Student: The target is a Mov34/MPN/PAD-1 family protein from Alphaproteobacteria.

Target sequence: MTKLLLPNAVRAGIRTYLATRTDRNEHGGLLLGYRKAGAVEIKEATFPNRWDKASPIRFYRSAMGHRTMALREWIVSGGTIGWVGEWHSHPFGSSSPSSIDRNSWRAISNHTGEQMVFLIFGLEDVFVGAQFPRNGALRSLSLAEQSDDANLYQ

Starting minibinder: MKETITVDLEKPRVTVDMDESSDETIYDVVVEDEDGDTVEFTAKAPRLSSERFRRFFSDIFEFPPER

In silico complex, binder last:
Amino acid sequence: MTKLLLPNAVRAGIRTYLATRTDRNEHGGLLLGYRKAGAVEIKEATFPNRWDKASPIRFYRSAMGHRTMALREWIVSGGTIGWVGEWHSHPFGSSSPSSIDRNSWRAISNHTGEQMVFLIFGLEDVFVGAQFPRNGALRSLSLAEQSDDANLYQ
Amino acid sequence: MKETITVDLEKPRVTVDMDESSDETIYDVVVEDEDGDTVEFTAKAPRLSSERFRRFFSDIFEFPPER
Repeated sequence: MTKLLLPNAVRAGIRTYLATRTDRNEHGGLLLGYRKAGAVEIKEATFPNRWDKASPIRFYRSAMGHRTMALREWIVSGGTIGWVGEWHSHPFGSSSPSSIDRNSWRAISNHTGEQMVFLIFGLEDVFVGAQFPRNGALRSLSLAEQSDDANLYQ
Repeated sequence: MKETITVDLEKPRVTVDMDESSDETIYDVVVEDEDGDTVEFTAKAPRLSSERFRRFFSDIFEFPPER
């Protein structure tokens, strides 16, 4: 069973970022956090930067912003905050993952050899998923608990 | 002890200088893209081995950035 803890601050930061976009492109970034037994706790998200490229159906995450921030957090935490997943937006529709999304997530998790977590922000909804490595399943996670500080998905 | 790790992924190049003087390590990090733009930071943190850096770099820098 996979549990995902999504802090309210991270979700709100992504929503604020998306609300200030004037284009119709997909936006996205990395999810950084802790891996615990049976759970992933998201700590932080990275955001698009001037080196990125984007379109309505894809985006490019450059090394200068996203991966550098991931490296910084990993070093500062002594290796306990790492790359745990990805977020992106669907600017014109629901949060349902496309075949492109599913293929990308499988490739990512196969590459890292780890369970990876994925968020899609639709206009009013959020898809939350966990992709298992070695051609494992994609599991859609449901909101199980809300608190003042975080949402728990399982 | 002072170590330098340079990872020349076609894009970007990442250099990490580590200087140990006690229980904590000072990291000087430079990330440079193909156009010569750089992002730099310095951090003081517990030591991470060269092997852990190479695994971290393999995971996050050697995967295509495009979706």

All the structures and binding outcomes here are computational predictions, and none has been measured.

What does F56M do to the binder?

Tutor: The mutant is predicted to bind more weakly. Phe56, in the binder's helix, rests against the target's Ala70, Leu71 and Trp74. Methionine reaches the same residues, but a flexible chain probably fills this hydrophobic patch less well than a flat ring. A salt bridge from binder Asp37 to target Arg50 also disappears.

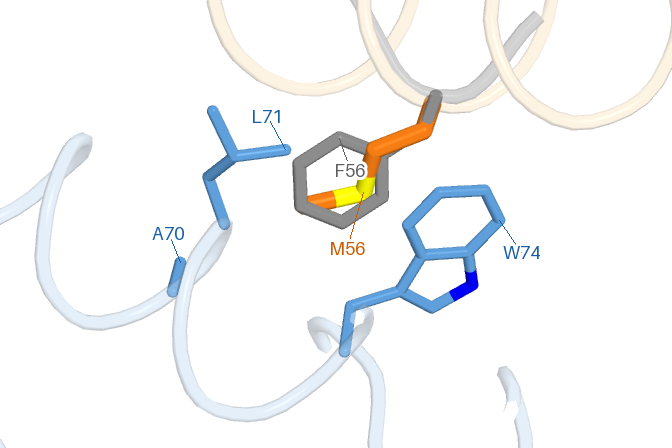
F56M beside target Ala70, Leu71 and Trp74, with the old side chain in gray, the new one in orange and target residues in blue. Dashes in these pictures mark polar contacts in a single prediction; the description keeps to bonds found in a majority of the models.

Student: What about F56W?

Tutor: Predicted binding is reduced. Tryptophan keeps the contacts with target Ala70, Leu71 and Trp74, but nearby binder Phe61 loses its backbone hydrogen bond to target Arg67. The larger ring may disturb how the helix sits, so being aromatic does not seem to be enough.

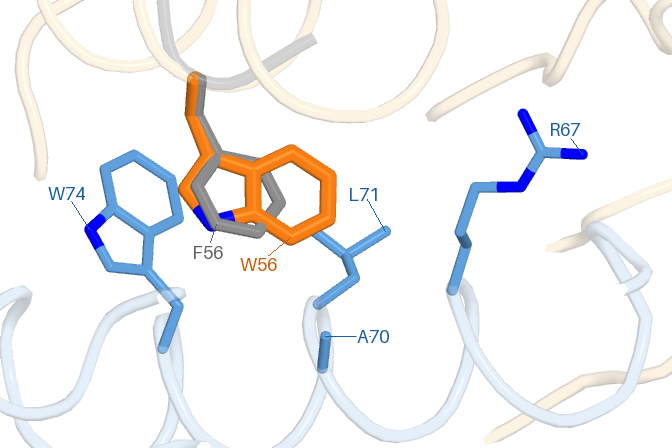
F56W with target Arg67, Ala70, Leu71 and Trp74.

Student: How does L48Y+D59F fare?

Tutor: It is predicted to be strongly deleterious. In a binder loop, Tyr48 keeps leucine's contacts with target Trp74, Ile75 and Gly78 and adds hydrogen bonds to the backbone there. In the helix, Phe59 extends to target Trp83 and Glu114. However, binder Arg52 loses its hydrogen bond to target Gly79, and binder Ala45 leaves target Val76. The added bulk may displace these neighbors, though neither mutation can be blamed individually.

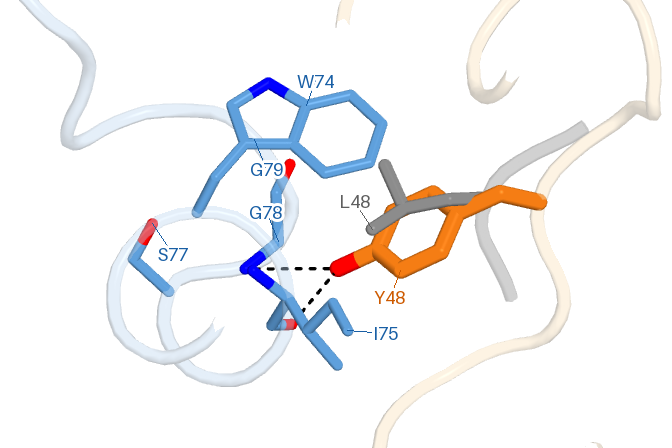
L48Y with target Trp74, Ile75, Ser77, Gly78 and Gly79.

Student: And S58Y?

Tutor: That is predicted to be neutral, so the parent stays. Binder Ser58 hydrogen-bonds to target His111 through its backbone, which tyrosine can do equally well. The new ring also leans against His111, with no evident benefit.

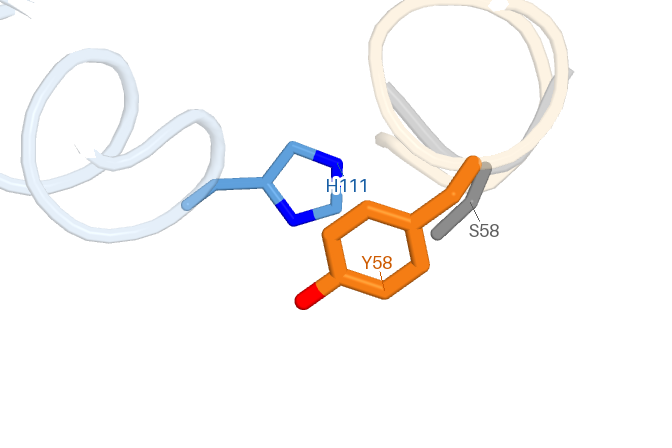
S58Y with target His111.

Student: What happens with R52P?

Tutor: The mutation is predicted to be damaging. Arg52, in the binder's helix, lies against target Trp74 and hydrogen-bonds to the backbone of target Gly79. Proline still touches Trp74 but has no donor for that bond. It also lacks a backbone NH, which may strain the helix.

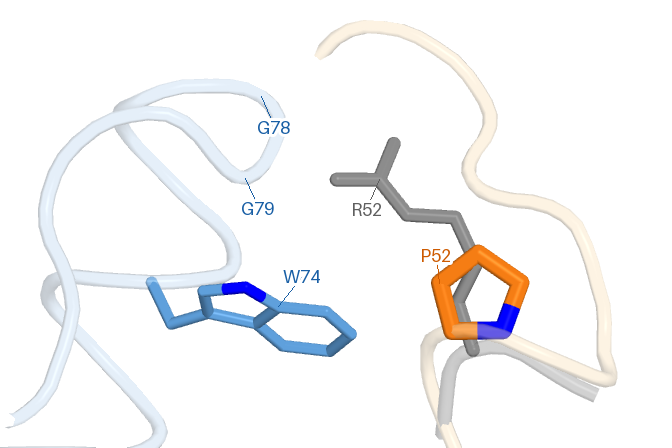
R52P with target Trp74, Gly78 and Gly79.

Student: What comes of V31T+I60L?

Tutor: This mutant is predicted to bind more weakly than the parent. On a binder strand, Val31 touches target Met64 and Thr68, whereas threonine hydrogen-bonds to Thr68 and loses Met64. In the helix, Leu60 keeps isoleucine's contacts with target Leu30 and Trp83 and rests against target Arg67, but the backbone hydrogen bond to Arg67 is gone. Either loss could matter.

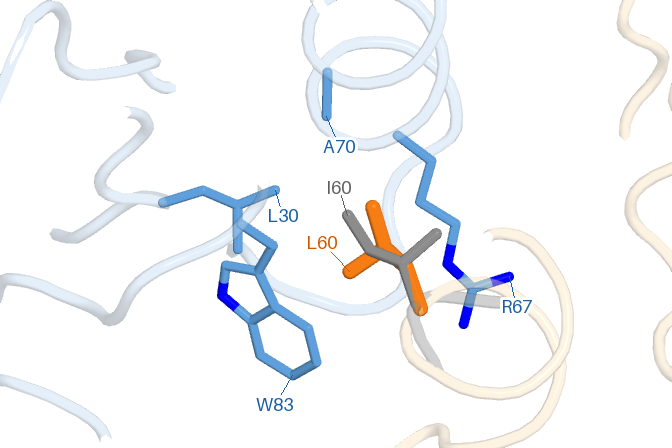
I60L with target Leu30, Arg67, Ala70 and Trp83.

Student: What about P65S?

Tutor: Predicted binding is essentially unchanged, and the parent is kept. Pro65, in the binder's tail, makes a backbone hydrogen bond with target Arg61 and nestles against Arg61 and Arg67. Serine retains only the hydrogen bond, suggesting that the ring's contacts contribute little.

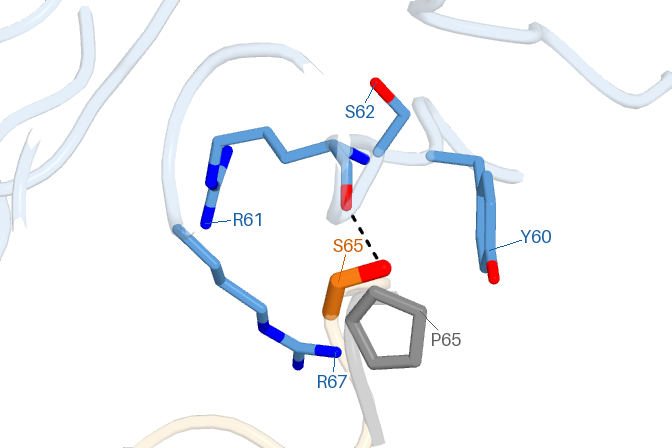
P65S with target Tyr60, Arg61, Ser62 and Arg67.

Student: How about F41D?

Tutor: Predicted binding is greatly reduced. Phe41 projects from a binder strand onto Thr68, Leu71, Arg72 and Ile75 of a target helix. Aspartate keeps only Arg72, with which it forms a salt bridge. The whole binder shifts, and its Asp33 and Val39 come away from target Met64. A charge pair is apparently a poor substitute for a ring covering this largely nonpolar surface.

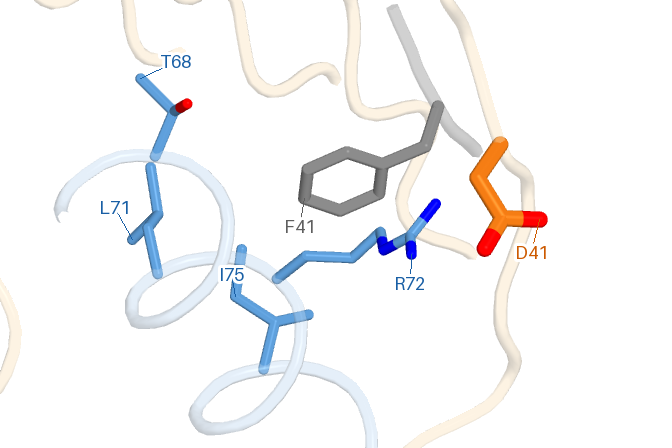
F41D with target Thr68, Leu71, Arg72 and Ile75.

Student: What does P12S do?

Tutor: It is predicted to be beneficial, and this mutant becomes the parent. Pro12, on a binder strand, sits against target Ala63, which serine only grazes. Binder Phe61 also loses its backbone hydrogen bond to target Arg67, so the contacts do not explain the gain. Perhaps serine suits the strand better. The bridge from binder Asp37 to target Arg50 is absent too, but it has vanished in every mutant so far, whatever the outcome.

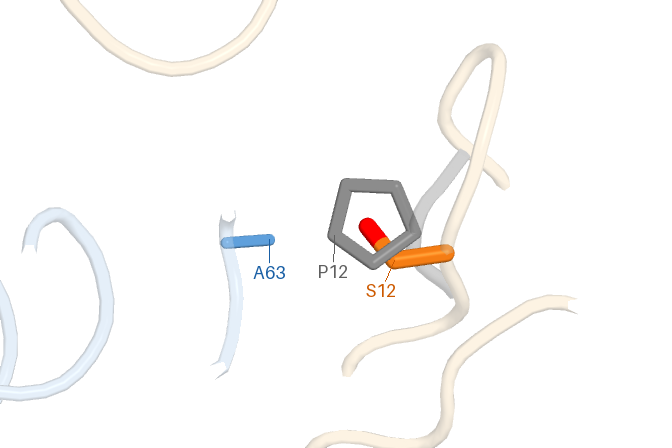
P12S with target Ala63.

Student: With Ser12 in place, what about F57W?

Tutor: The mutant is predicted to bind more weakly. Phe57, in the binder's helix, touches target Leu71, and so does tryptophan. Elsewhere, binder Phe61 regains its bond to target Arg67, but binder Pro65 loses target Arg61, and binder Asp37 loses a hydrogen bond to target Trp51. The larger ring may unsettle the fit without reaching anything new.

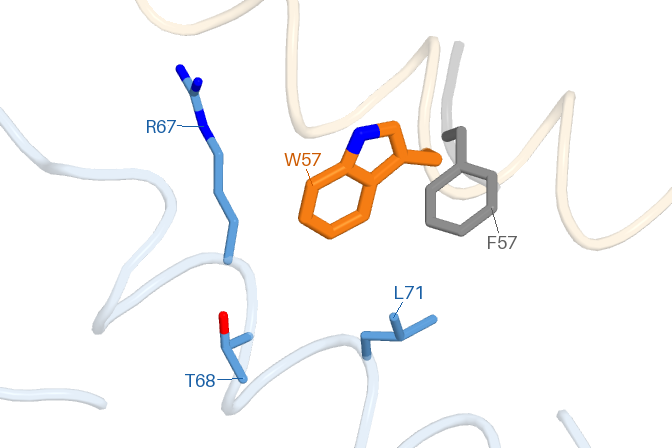
F57W with target Arg67, Thr68 and Leu71.

Student: And V31T+I60L on this parent?

Tutor: Here the pair is predicted to be advantageous, and it joins P12S in the new parent. Binder Thr31 hydrogen-bonds to target Thr68, keeps valine's contact with Ala63 and picks up Met64. Binder Leu60 lies against target Leu30, Arg67 and Trp83, this time retaining its backbone hydrogen bond to Arg67, while binder Phe61 recovers its own.

The two parents differ only at position 12, so Ser12 may let these residues settle differently. The mutations come together, and neither can take the credit alone.

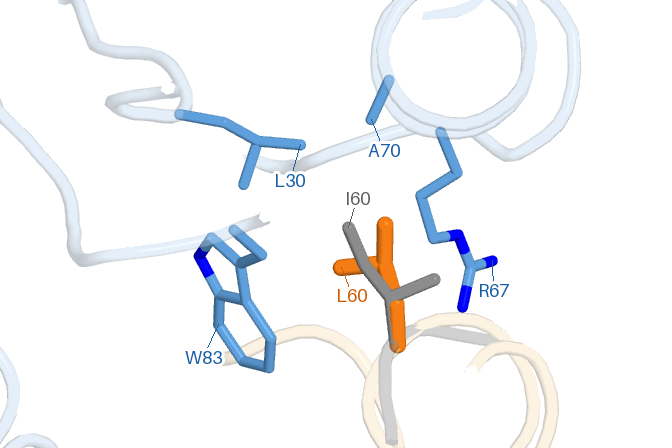
I60L with target Leu30, Arg67, Ala70 and Trp83.

Student: What is the effect of F57Y?

Tutor: It is predicted to be severely damaging. Unlike phenylalanine, binder Tyr57 makes no lasting contact with the target. Binder Phe61 also loses target Leu71, although binder Phe53 now touches it. The only chemical addition is a hydroxyl, which is probably hard to accommodate in such nonpolar surroundings.

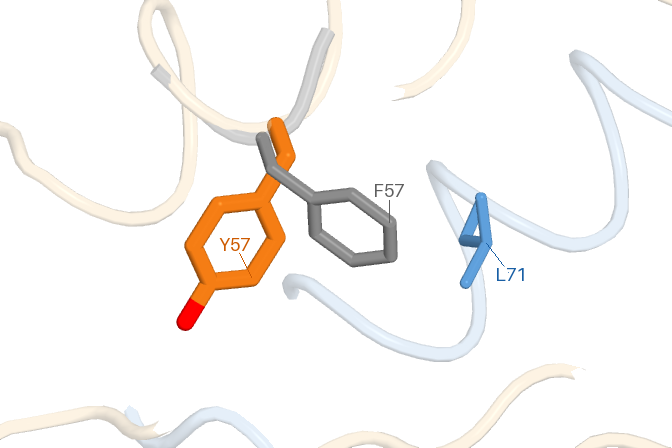
F57Y with target Leu71.

Student: And F56Y?

Tutor: Predicted binding is reduced. Binder Tyr56 stays against target Leu71 and Trp74, reaches Gly82 and Trp83, and hydrogen-bonds to the backbones of Ala70 and Trp83. Meanwhile, binder Leu60 loses target Leu30 and meets Ala70 and Leu71. The new bonds may not repay the cost of burying a hydroxyl and rearranging a neighbor. Together with methionine and tryptophan, this suggests a site closely matched to phenylalanine.

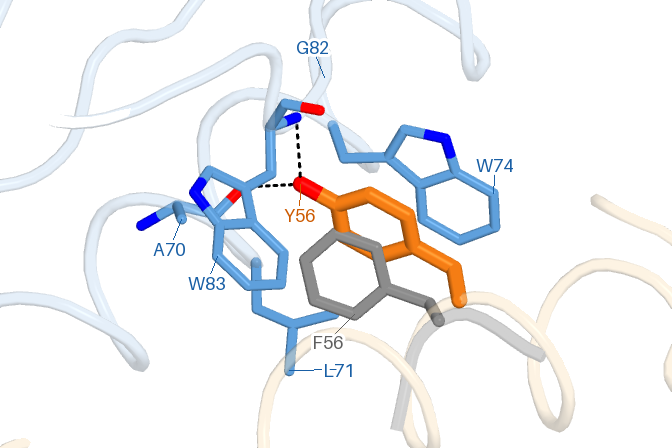
F56Y with target Ala70, Leu71, Trp74, Gly82 and Trp83.

Student: What about D37E+F56Y?

Tutor: The combination is predicted to be deleterious. On a binder strand, the longer Glu37 trades aspartate's hydrogen bond to target Trp51 for a salt bridge with target Arg50. Tyr56 behaves as it does alone, and binder Leu60 again loses target Leu30. The salt bridge does not rescue the tyrosine mutant, though the effect of D37E by itself is unknown.

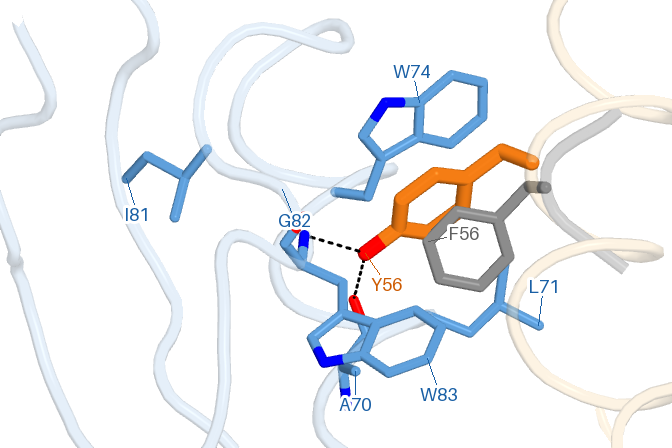
F56Y with target Ala70, Leu71, Trp74, Ile81, Gly82 and Trp83.

Student: How does L9I+D33N turn out?

Tutor: The pair is predicted to be tolerated, with no clear gain, so it is not carried forward. Both positions are on binder strands. Leu9 has no stable contact with the target, and isoleucine merely brushes target Ala63 and Arg67. Asn33 touches target Met64 just as aspartate does, a contact that should not need a charge.

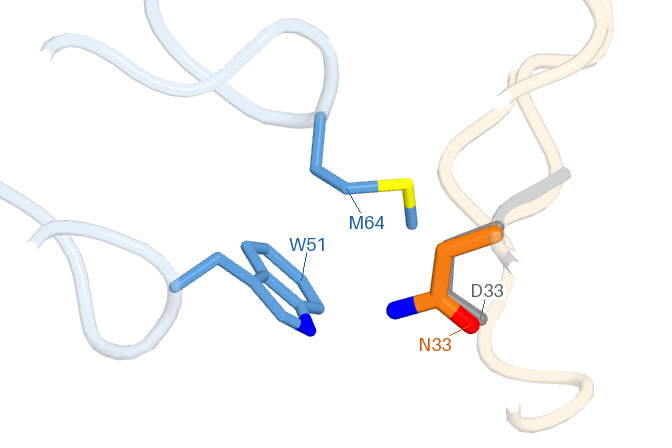
D33N with target Trp51 and Met64.

Student: What about F57L?

Tutor: This mutant is predicted to bind more weakly. Leucine still meets target Leu71, but binder Thr31 loses target Ala63 and binder Val39 moves from target Met64 to Thr68. Since tryptophan and tyrosine also fall short, position 57 seems to depend on phenylalanine's shape as well as its nonpolar character.

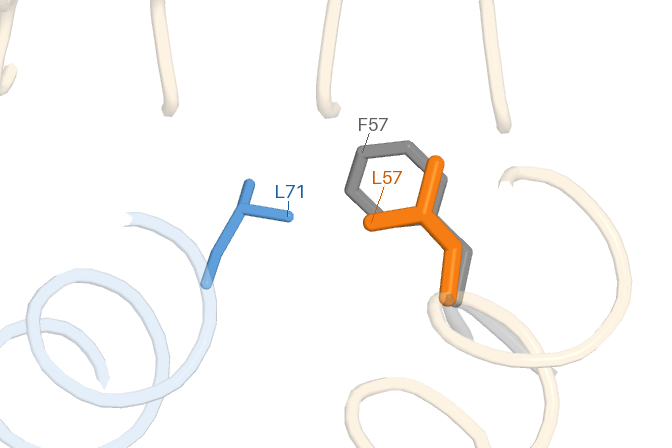
F57L with target Leu71.

Student: What happens with Y27F+A45Q?

Tutor: The mutant is predicted to bind far more weakly. Both positions lie on binder strands and face target Ile75. Phe27 keeps that contact, while Gln45 replaces alanine's simple touch with hydrogen bonds to the backbones of target Ile75 and Val76 and a contact with Gly78. In the binder's helix, Phe53 loses target Ile75, Leu60 loses target Leu30, and Phe61 loses its bond to target Arg67. This mutant alone cannot show which mutation is responsible.

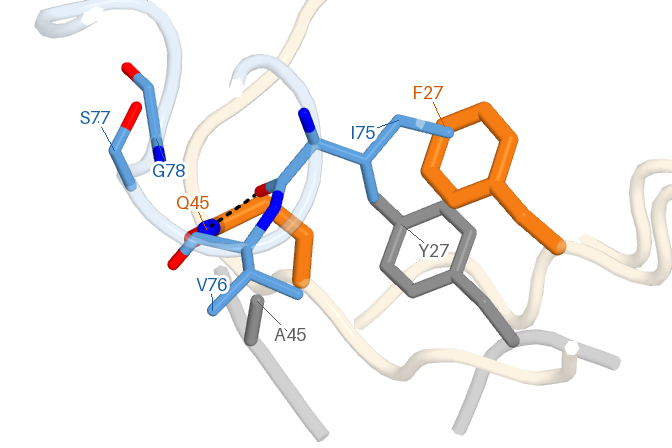
Y27F+A45Q with target Ile75, Val76, Ser77 and Gly78.

Student: And A45Q by itself?

Tutor: It is predicted to be deleterious, though less so than the pair. Gln45 makes the same hydrogen bonds, but binder Phe56 shifts from target Ala70 toward Gly82 and Trp83, and binder Leu60 again loses target Leu30. The longer side chain may nudge the binder out of position. The comparison suggests that removing Tyr27's hydroxyl adds a further cost, at least alongside Gln45.

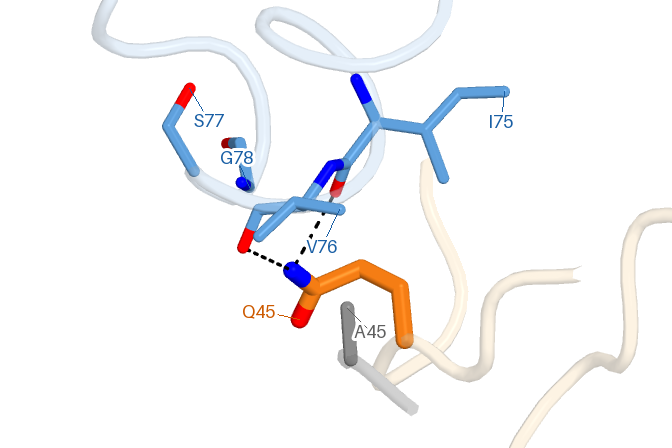
A45Q with target Ile75, Val76, Ser77 and Gly78.

Student: Which design is best overall?

Tutor: The one carrying P12S+V31T+I60L. It is predicted to bind more tightly than the starting design, and its interface is modelled with confidence.

Final sequence: MKETITVDLEKSRVTVDMDESSDETIYDVVTEDEDGDTVEFTAKAPRLSSERFRRFFSDLFEFPPER

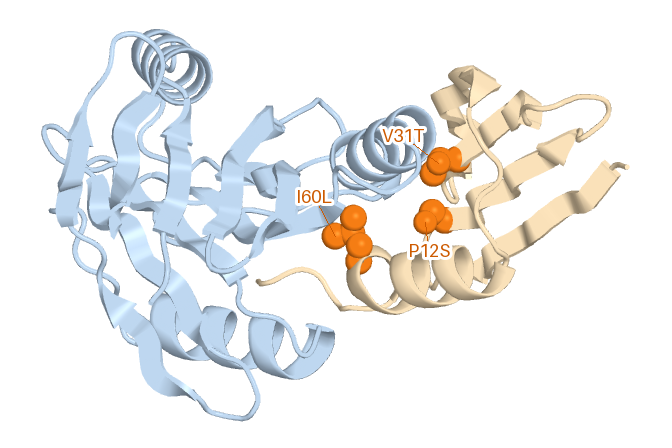
The final complex, with the target in pale blue, the binder in pale orange and the side chains that differ from the start as orange spheres.

Student: So what does this target want from a binder?

Tutor: The predictions favor closely fitted nonpolar cover for the target helix bearing Thr68, Ala70, Leu71, Trp74 and Ile75. Binder Phe41, Phe56 and Phe57 are central, and every replacement tried for them reduces predicted binding. Binder Leu48 and Phe53 extend that cover over Trp74 and Ile75.

Around this core, they favor binder Arg52, which can hydrogen-bond to target Gly79, a small residue at binder position 45, and probably tyrosine at 27. Serine is preferred to proline at binder position 12. With it in place, the favored pairing is Thr31, bonded to target Thr68, and Leu60, against target Leu30, Arg67 and Trp83. Binder positions 58 and 65, which hydrogen-bond through their backbones, look more permissive, as do 9 and 33 for conservative changes.

The predictions disfavor a charge at binder position 41, proline at 52, a hydroxyl or a change of size at 56 or 57, and aromatic residues at 48 and 59 together. Extra hydrogen bonds and salt bridges do not appear to pay when they disturb the hydrophobic fit.